Q: The target is a ubiquitin-like domain-containing protein from the Asgard group of archaea.

Target sequence: MIVKIVSAIGGEVLEFDVSEDTEIETLKSQVAKKKRVPASTLILVYRGQQLEDGTTLGKAGVQPYDKLYLVTRTEGG

Starting nanobody, numbered sequentially along the chain: QVQLVESGGGLVQAGDSLRLSCAASGLTDSIEIMGWFRQAPGREREFVASIFLDDDRTYGTDSVKGRFAISRDNAKNTMYLQMNSLKPEDTAVYYCAAFDFSGRGPPKLYWGQGTQVTVSS

Co-folded model of the target and the binder:
């Protein structure tokens, strides 16, 4: 399924092809690689809640084409 | 403990302005970003604007660009959202958020309780 990562800083929208079984930590690692930042500096916000490691996209209720808001201590220049 | 309290919401007419305030207490040096989100009835909470606390760089989402301006008063630990040229689609509960990038644990998000903004046509 496709999810949209919307950067709260800079406004960039990235799309990732993932599954409901994808762990949040794995998604953060993929986003961190794309944004060239450490995964430890990312917060993902879904429907007003921070997505934390230790669960999956499916368990968090994420649906295809849903937006996840990305906040990071660093931003693209 | 980080606490965020929003104020300044209300009922206004299309084209009016409002200024929202977010009074913050318990901020630490690891709180590096604050921002505003909003949630309209029957819709998901969405990002509105953000500000970096070290140099006051700001970003606003495209739907509010040019109409809303985020700012802060460091002496009062207060963040503001100036909302101009309000439209009925801006009707939502507006939430203040703070982002903690602590080195001793995982990053953490803090929310205020929200303030209602209603824009009638």
């Amino acid at each position: 399924m496709i999810v949209k990562i919307v950067s709260a800083i800079g406004g960039e929208v990235l799309e990732f092809d993932v599954s409901e079984d994808t762990e949040i930590e794995t998604l953060k690692s993929q986003v961190a690689k794309k944004k060239r930042v450490p995964a430890s500096t990312l917060i993902l916000v879904y429907r007003g809640q921070q997505l934390e490691d230790g669960t999956t996209l499916g368990k968090a209720g994420v649906q295809p084409y849903d937006k996840l808001y990305l906040v990071t201590r660093t931003e693209g220049g | 403990q980080v606490q965020l309290v929003e104020s300044g919401g209300g009922l206004v007419q299309a084209g009016d302005s409002l200024r929202l305030s977010c009074a913050a207490s318990g901020l630490t040096d690891s709180i590096e970003i604050m921002g505003w989100f909003r949630q309209a009835p029957g819709r998901e909470r969405e990002f509105v604007a953000s500000i970096f606390l070290d140099d006051d760089r700001t970003y606003g989402t495209d739907s509010v660009k040019g109409r809303f301006a985020i700012s802060r008063d460091n002496a009062k630990n207060t963040m503001y959202l100036q909302m101009n040229s309000l439209k009925p689609e801006d009707t939502a509960v507006y939430y203040c958020a703070a982002f903690d990038f602590s080195g001793r644990g995982p990053p953490k998000l803090y929310w205020g309780q929200g303030t209602q903004v209603t824009v009638s046509s």

All structures and binding outcomes here come from computation, not measurement.

Would Phe99Leu, in the binder's CDR3, make a stronger or a weaker candidate?

A: Weaker, the prediction says. Phe99 rests against the target's Ile43 and Val71, while the leucine variant has no reliable pose. The smaller side chain may cover these hydrophobic strand residues less well.

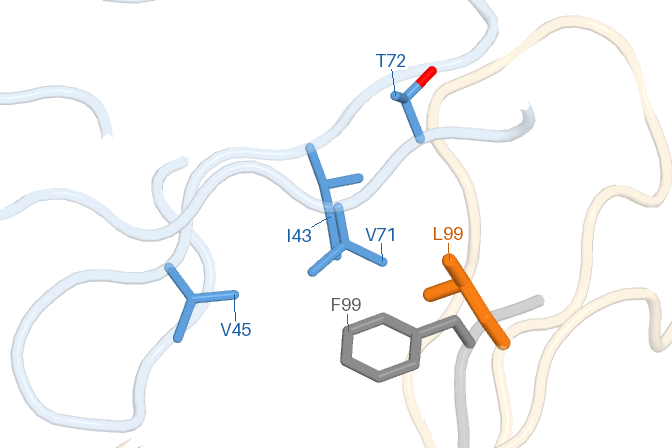
Phe99Leu near target Ile43 and Val71, with the old side chain gray, the new one orange and target residues blue. Here and below, any dashes link polar atoms that lie close in one sampled model; some don't hold up in repeat predictions, and the text doesn't count them.

Q: What verdict would you give Phe101Tyr, in the same loop?

A: Unfavourable; predicted binding goes down. Phe101 lies against the target's Thr41, Ile43, Val71 and Thr72. Tyrosine adds only a hydroxyl, perhaps unwelcome on this partly nonpolar surface, but its placement is too uncertain to tell.

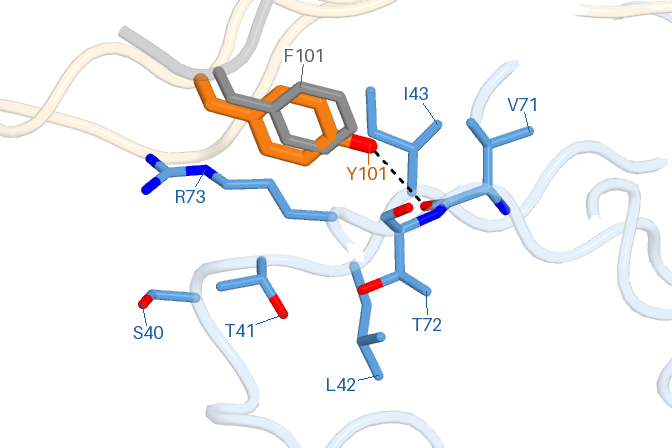
Phe101Tyr beside target Thr41, Ile43, Val71 and Thr72.

Q: Would Pro107Ser, also in CDR3, be worth keeping?

A: Not especially; modelled binding barely changes. Serine retains proline's contact with target Ile43 and its backbone hydrogen bond to Gln50. It adds a hydrogen bond to the backbone of Ser40, with no evident benefit, so proline stays.

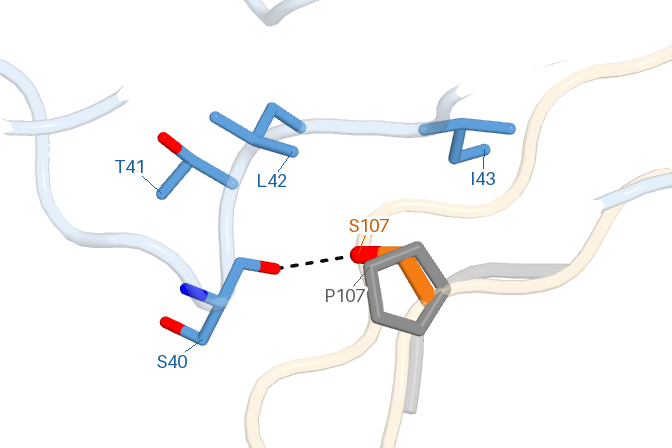
Pro107Ser near target Ser40 and Ile43.

Q: Does Phe101Pro raise, lower or preserve binding?

A: It lowers predicted binding, and no dependable pose emerges. Proline probably cannot span the target surface from Thr41 to Val71 as the aromatic ring does, and it also constrains the loop's backbone.

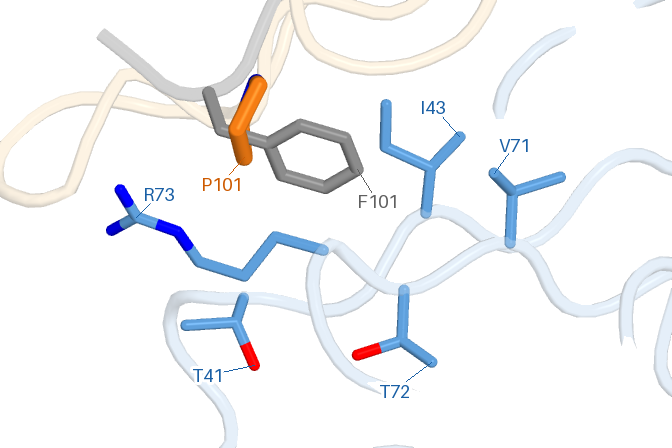
Phe101Pro laid onto the earlier design's pose, near target Thr41, Ile43 and Val71.

Q: Do Phe99Trp and Phe101Tyr together hurt binding?

A: Yes, they are predicted to. Both phenylalanines contact the target's Ile43 and Val71, and the variant's pose is uncertain. Tyr101 already fares worse alone, so tryptophan's own effect is unknown. The starting design remains the current lead.

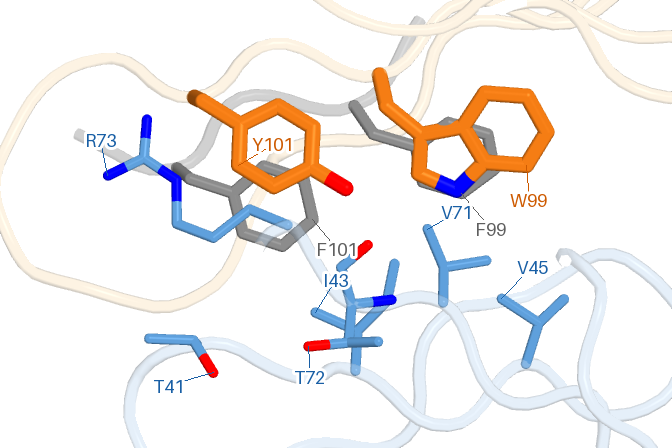
Phe99Trp and Phe101Tyr near target Ile43 and Val71.

Q: Is Phe52Thr, in CDR2, a stronger or a weaker candidate?

A: Stronger, in the model, and it becomes the current lead. Phe52 leans on the target's Ile9, whereas threonine only grazes Ile9 and Thr74. The contacts don't explain the gain, though a smaller residue may let the surrounding loops settle.

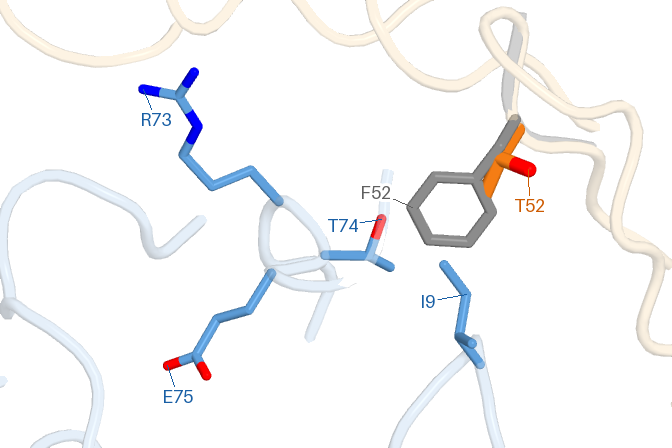
Phe52Thr near target Ile9 and Thr74.

Q: What is the verdict on Phe101Trp?

A: Favourable; computed binding goes up, and it joins Thr52 in the current lead. Tryptophan keeps the ring's contacts with target Thr41, Ile43, Val71, Thr72 and now Arg73, and adds a hydrogen bond to the Thr41 backbone. An indole offers both a broad nonpolar face and an NH donor, which plausibly explains the gain. Elsewhere, binder Thr52 settles against target Thr74, while binder Pro107 loses touch with Ser40.

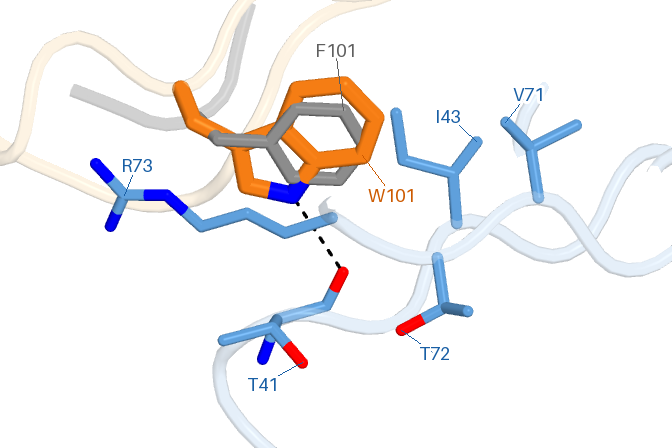
Phe101Trp among target Thr41, Ile43, Val71, Thr72 and Arg73.

Q: Would Glu32Thr, in CDR1, be worth adopting?

A: No, predicted binding declines. Glu32 lies along the target's Arg73 and forms a salt bridge with it. Threonine, short and neutral, merely brushes Arg73 and Thr74, so the lost charge pair is the likely cost.

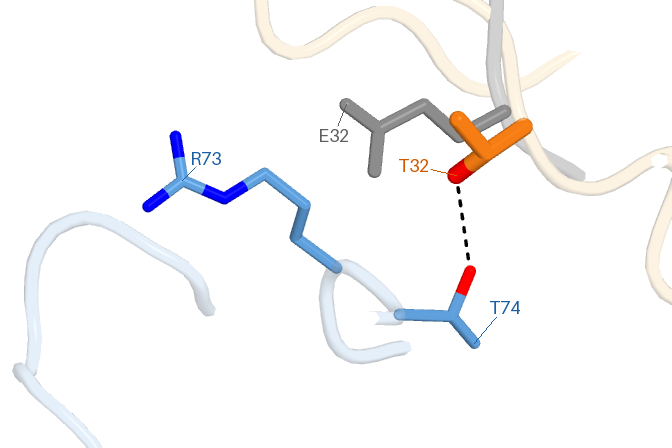
Glu32Thr near target Arg73 and Thr74.

Q: Do Asp54Arg and Tyr59Thr, both in CDR2, raise, lower or preserve binding?

A: They raise predicted binding greatly, and both enter the current lead. Tyr59 contacts the target's Gly10 and Gly11; threonine instead meets Ala8 and Gly10 and hydrogen-bonds to the Gly10 backbone. A short polar side chain may suit this exposed main chain.

Residue 54 only skims the target's tail around Glu75, before and after, although swapping negative charge for positive could help there. Neither substitution appears alone, so the credit cannot be divided.

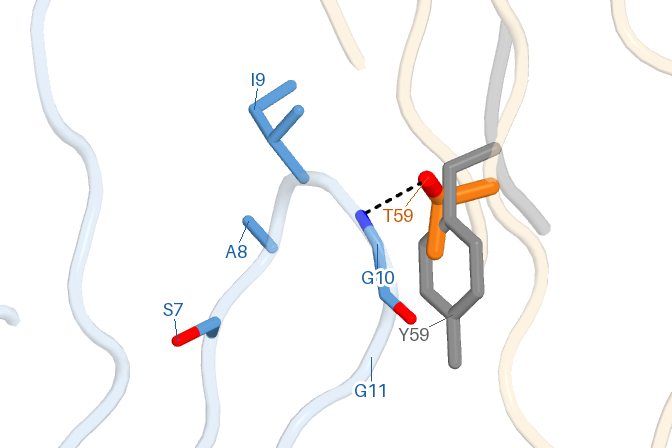
Tyr59Thr beside target Ala8, Ile9, Gly10 and Gly11.

Q: Does Trp101Asp hurt binding?

A: Yes, severely in the prediction, leaving no trustworthy pose. Aspartate lacks the indole's surface and its donor for the target's Thr41 backbone, and would probably bring a charge close to hydrophobic Ile43 and Val71.

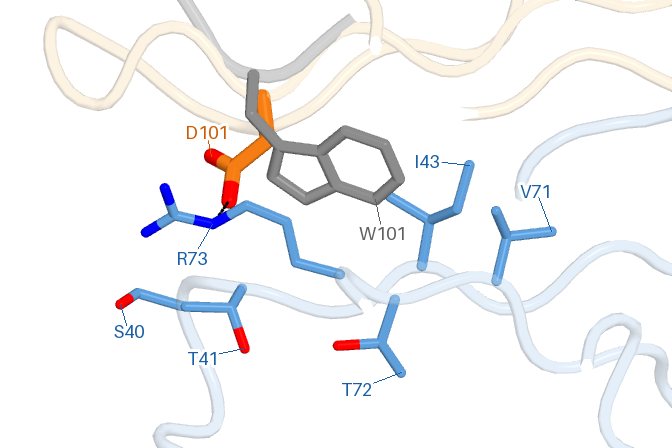
Trp101Asp near target Thr41, Ile43 and Val71.

Q: Do Ile33Thr in CDR1 and Ser50Trp in CDR2 make a stronger or a weaker candidate?

A: A much weaker one, by prediction, with no settled pose. Ile33 contacts the target's Ile9, Val71 and Thr74, and Ser50 hydrogen-bonds to its Ala8 backbone. Threonine offers less nonpolar surface, while tryptophan removes the serine hydroxyl and may crowd the site. Either or both could be responsible.

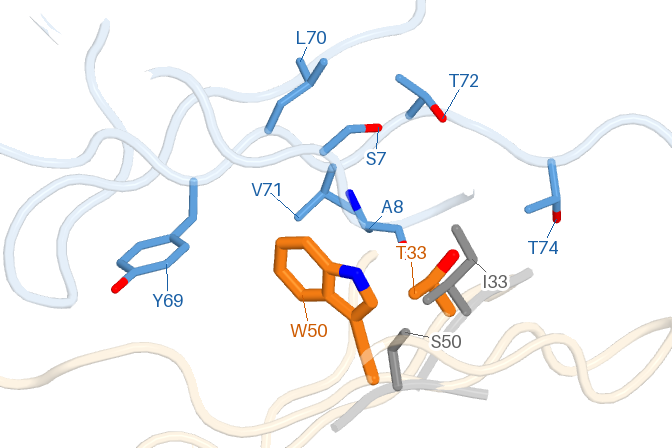
Ile33Thr and Ser50Trp near target Ala8, Tyr69, Val71 and Thr74.

Q: How would you judge Leu109Trp, in CDR3?

A: Very unfavourable; modelled binding drops sharply. Leu109 sits against the target's Val45 and Gln50, with a backbone hydrogen bond to Gln50. The variant cannot be placed reliably, possibly because the indole is too bulky for this spot.

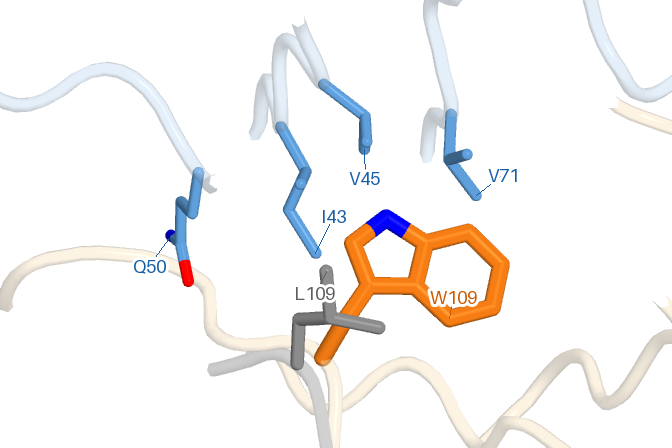
Leu109Trp laid onto the earlier design's pose, near target Val45 and Gln50.

Q: Would Trp101Arg be worth keeping?

A: No, predicted binding falls steeply, and the pose is unresolved. Arginine can donate hydrogen bonds, but it likely replaces the indole poorly over the target's Ile43 and Val71, and its charge could repel Arg73.

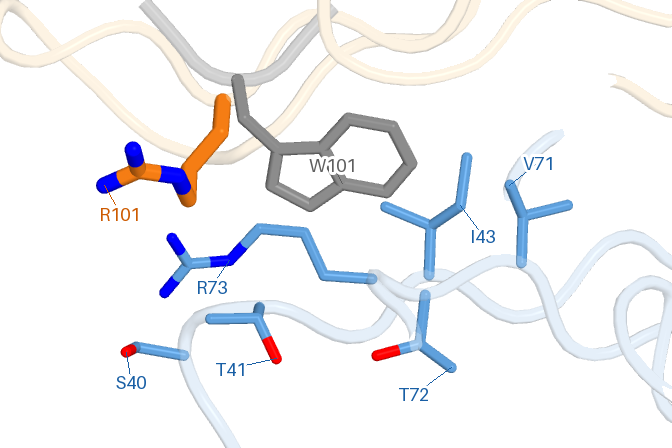
Trp101Arg near target Ile43, Val71 and Arg73.

Q: Does Leu109Thr raise, lower or preserve binding?

A: It lowers computed binding substantially. Threonine keeps the backbone hydrogen bond to target Gln50 and adds another bond to that residue, but loses Val45. Binder Trp111 picks up contact with Val45, while binder Pro107 loses Thr41. Leucine's hydrophobic fit appears to be worth more than the extra hydrogen bond.

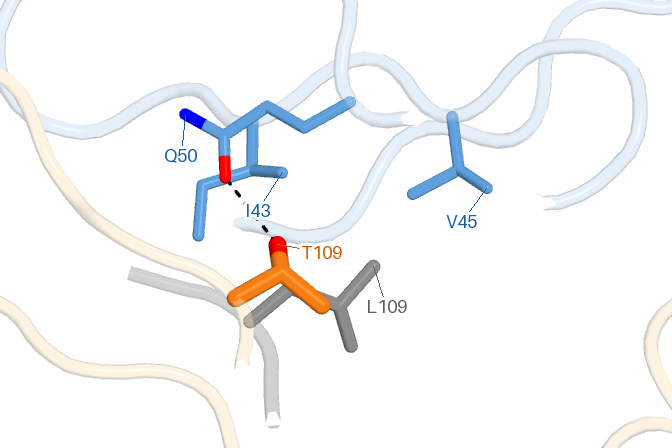
Leu109Thr near target Val45 and Gln50.

Q: Does Trp101Tyr hurt binding?

A: Yes, the predicted loss is large. Tyrosine still contacts the target's Thr41, Ile43, Thr72 and Arg73, but hydrogen-bonds to the backbone of Val71 instead of Thr41, and no longer nestles against Val71. Binder Pro107 also loses Thr41. As phenylalanine outperforms tyrosine here too, the hydroxyl may pull the ring out of its best position.

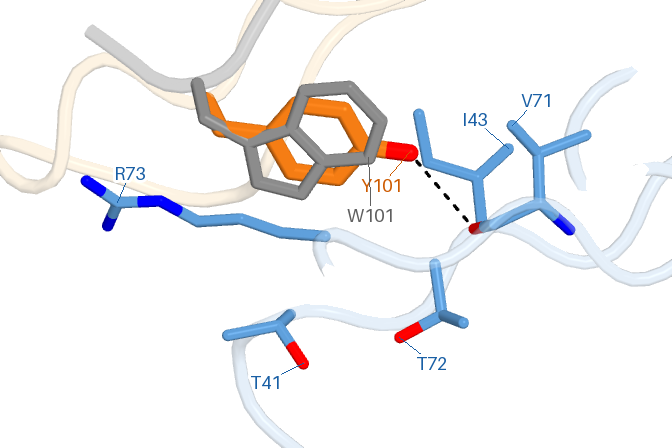
Trp101Tyr among target Thr41, Ile43, Val71, Thr72 and Arg73.

Q: Is a variant with Arg54Asp and Pro107Glu stronger or weaker?

A: Far weaker, the model suggests, with no credible pose. Arg54 hardly reaches the target's tail, whereas Pro107 contacts Ser40, Thr41 and Ile43 and makes a backbone hydrogen bond to Gln50. Glutamate may be too long and charged for that site, and aspartate restores a negative charge near target Glu75. This round cannot separate the two effects.

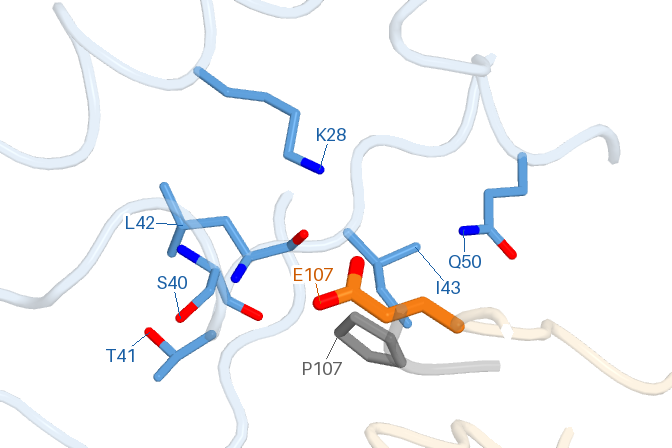
Pro107Glu near target Ser40, Thr41, Ile43 and Gln50.

Q: Which design is best overall?

A: The one carrying Phe52Thr, Asp54Arg, Tyr59Thr and Phe101Trp. It is predicted to bind far better than the start, with a confidently modelled interface.

Its sequence is: QVQLVESGGGLVQAGDSLRLSCAASGLTDSIEIMGWFRQAPGREREFVASITLRDDRTTGTDSVKGRFAISRDNAKNTMYLQMNSLKPEDTAVYYCAAFDWSGRGPPKLYWGQGTQVTVSS

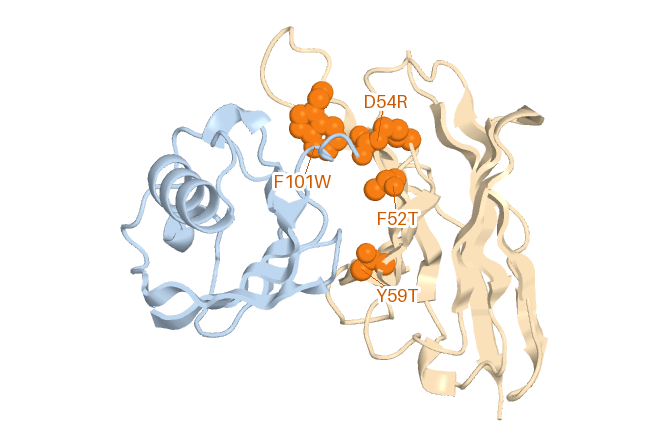
The final complex, with the target pale blue, the binder pale orange and side chains that differ from the start as orange spheres.

Q: What does this target want from a binder?

A: The predictions favor hydrophobic cover for its Ile43, Val45 and Val71. In the binder, that means phenylalanine at 99, leucine at 109, and tryptophan at 101, which also bonds to the target's Thr41 backbone. Binder Ile33 adds to this cover, and position 107 accepts proline or serine.

Around that core, they favor binder Glu32 paired with target Arg73, a small threonine at 52, and Thr59 by the target's Gly10 loop, the last supported only together with Arg54. Binder Ser50 bonds to the same loop.

The framework contributes too, though these positions go untested: Phe37 and Phe47 meet target Tyr69, Glu44 pairs with Arg47, and Arg45 and Trp111 meet Gly48.

The predictions argue against charge, proline or tyrosine at binder position 101, leucine at 99, a bulky or small polar residue at 109, and losing the salt bridge at 32. An added hydrogen bond seems to help only when the hydrophobic fit survives.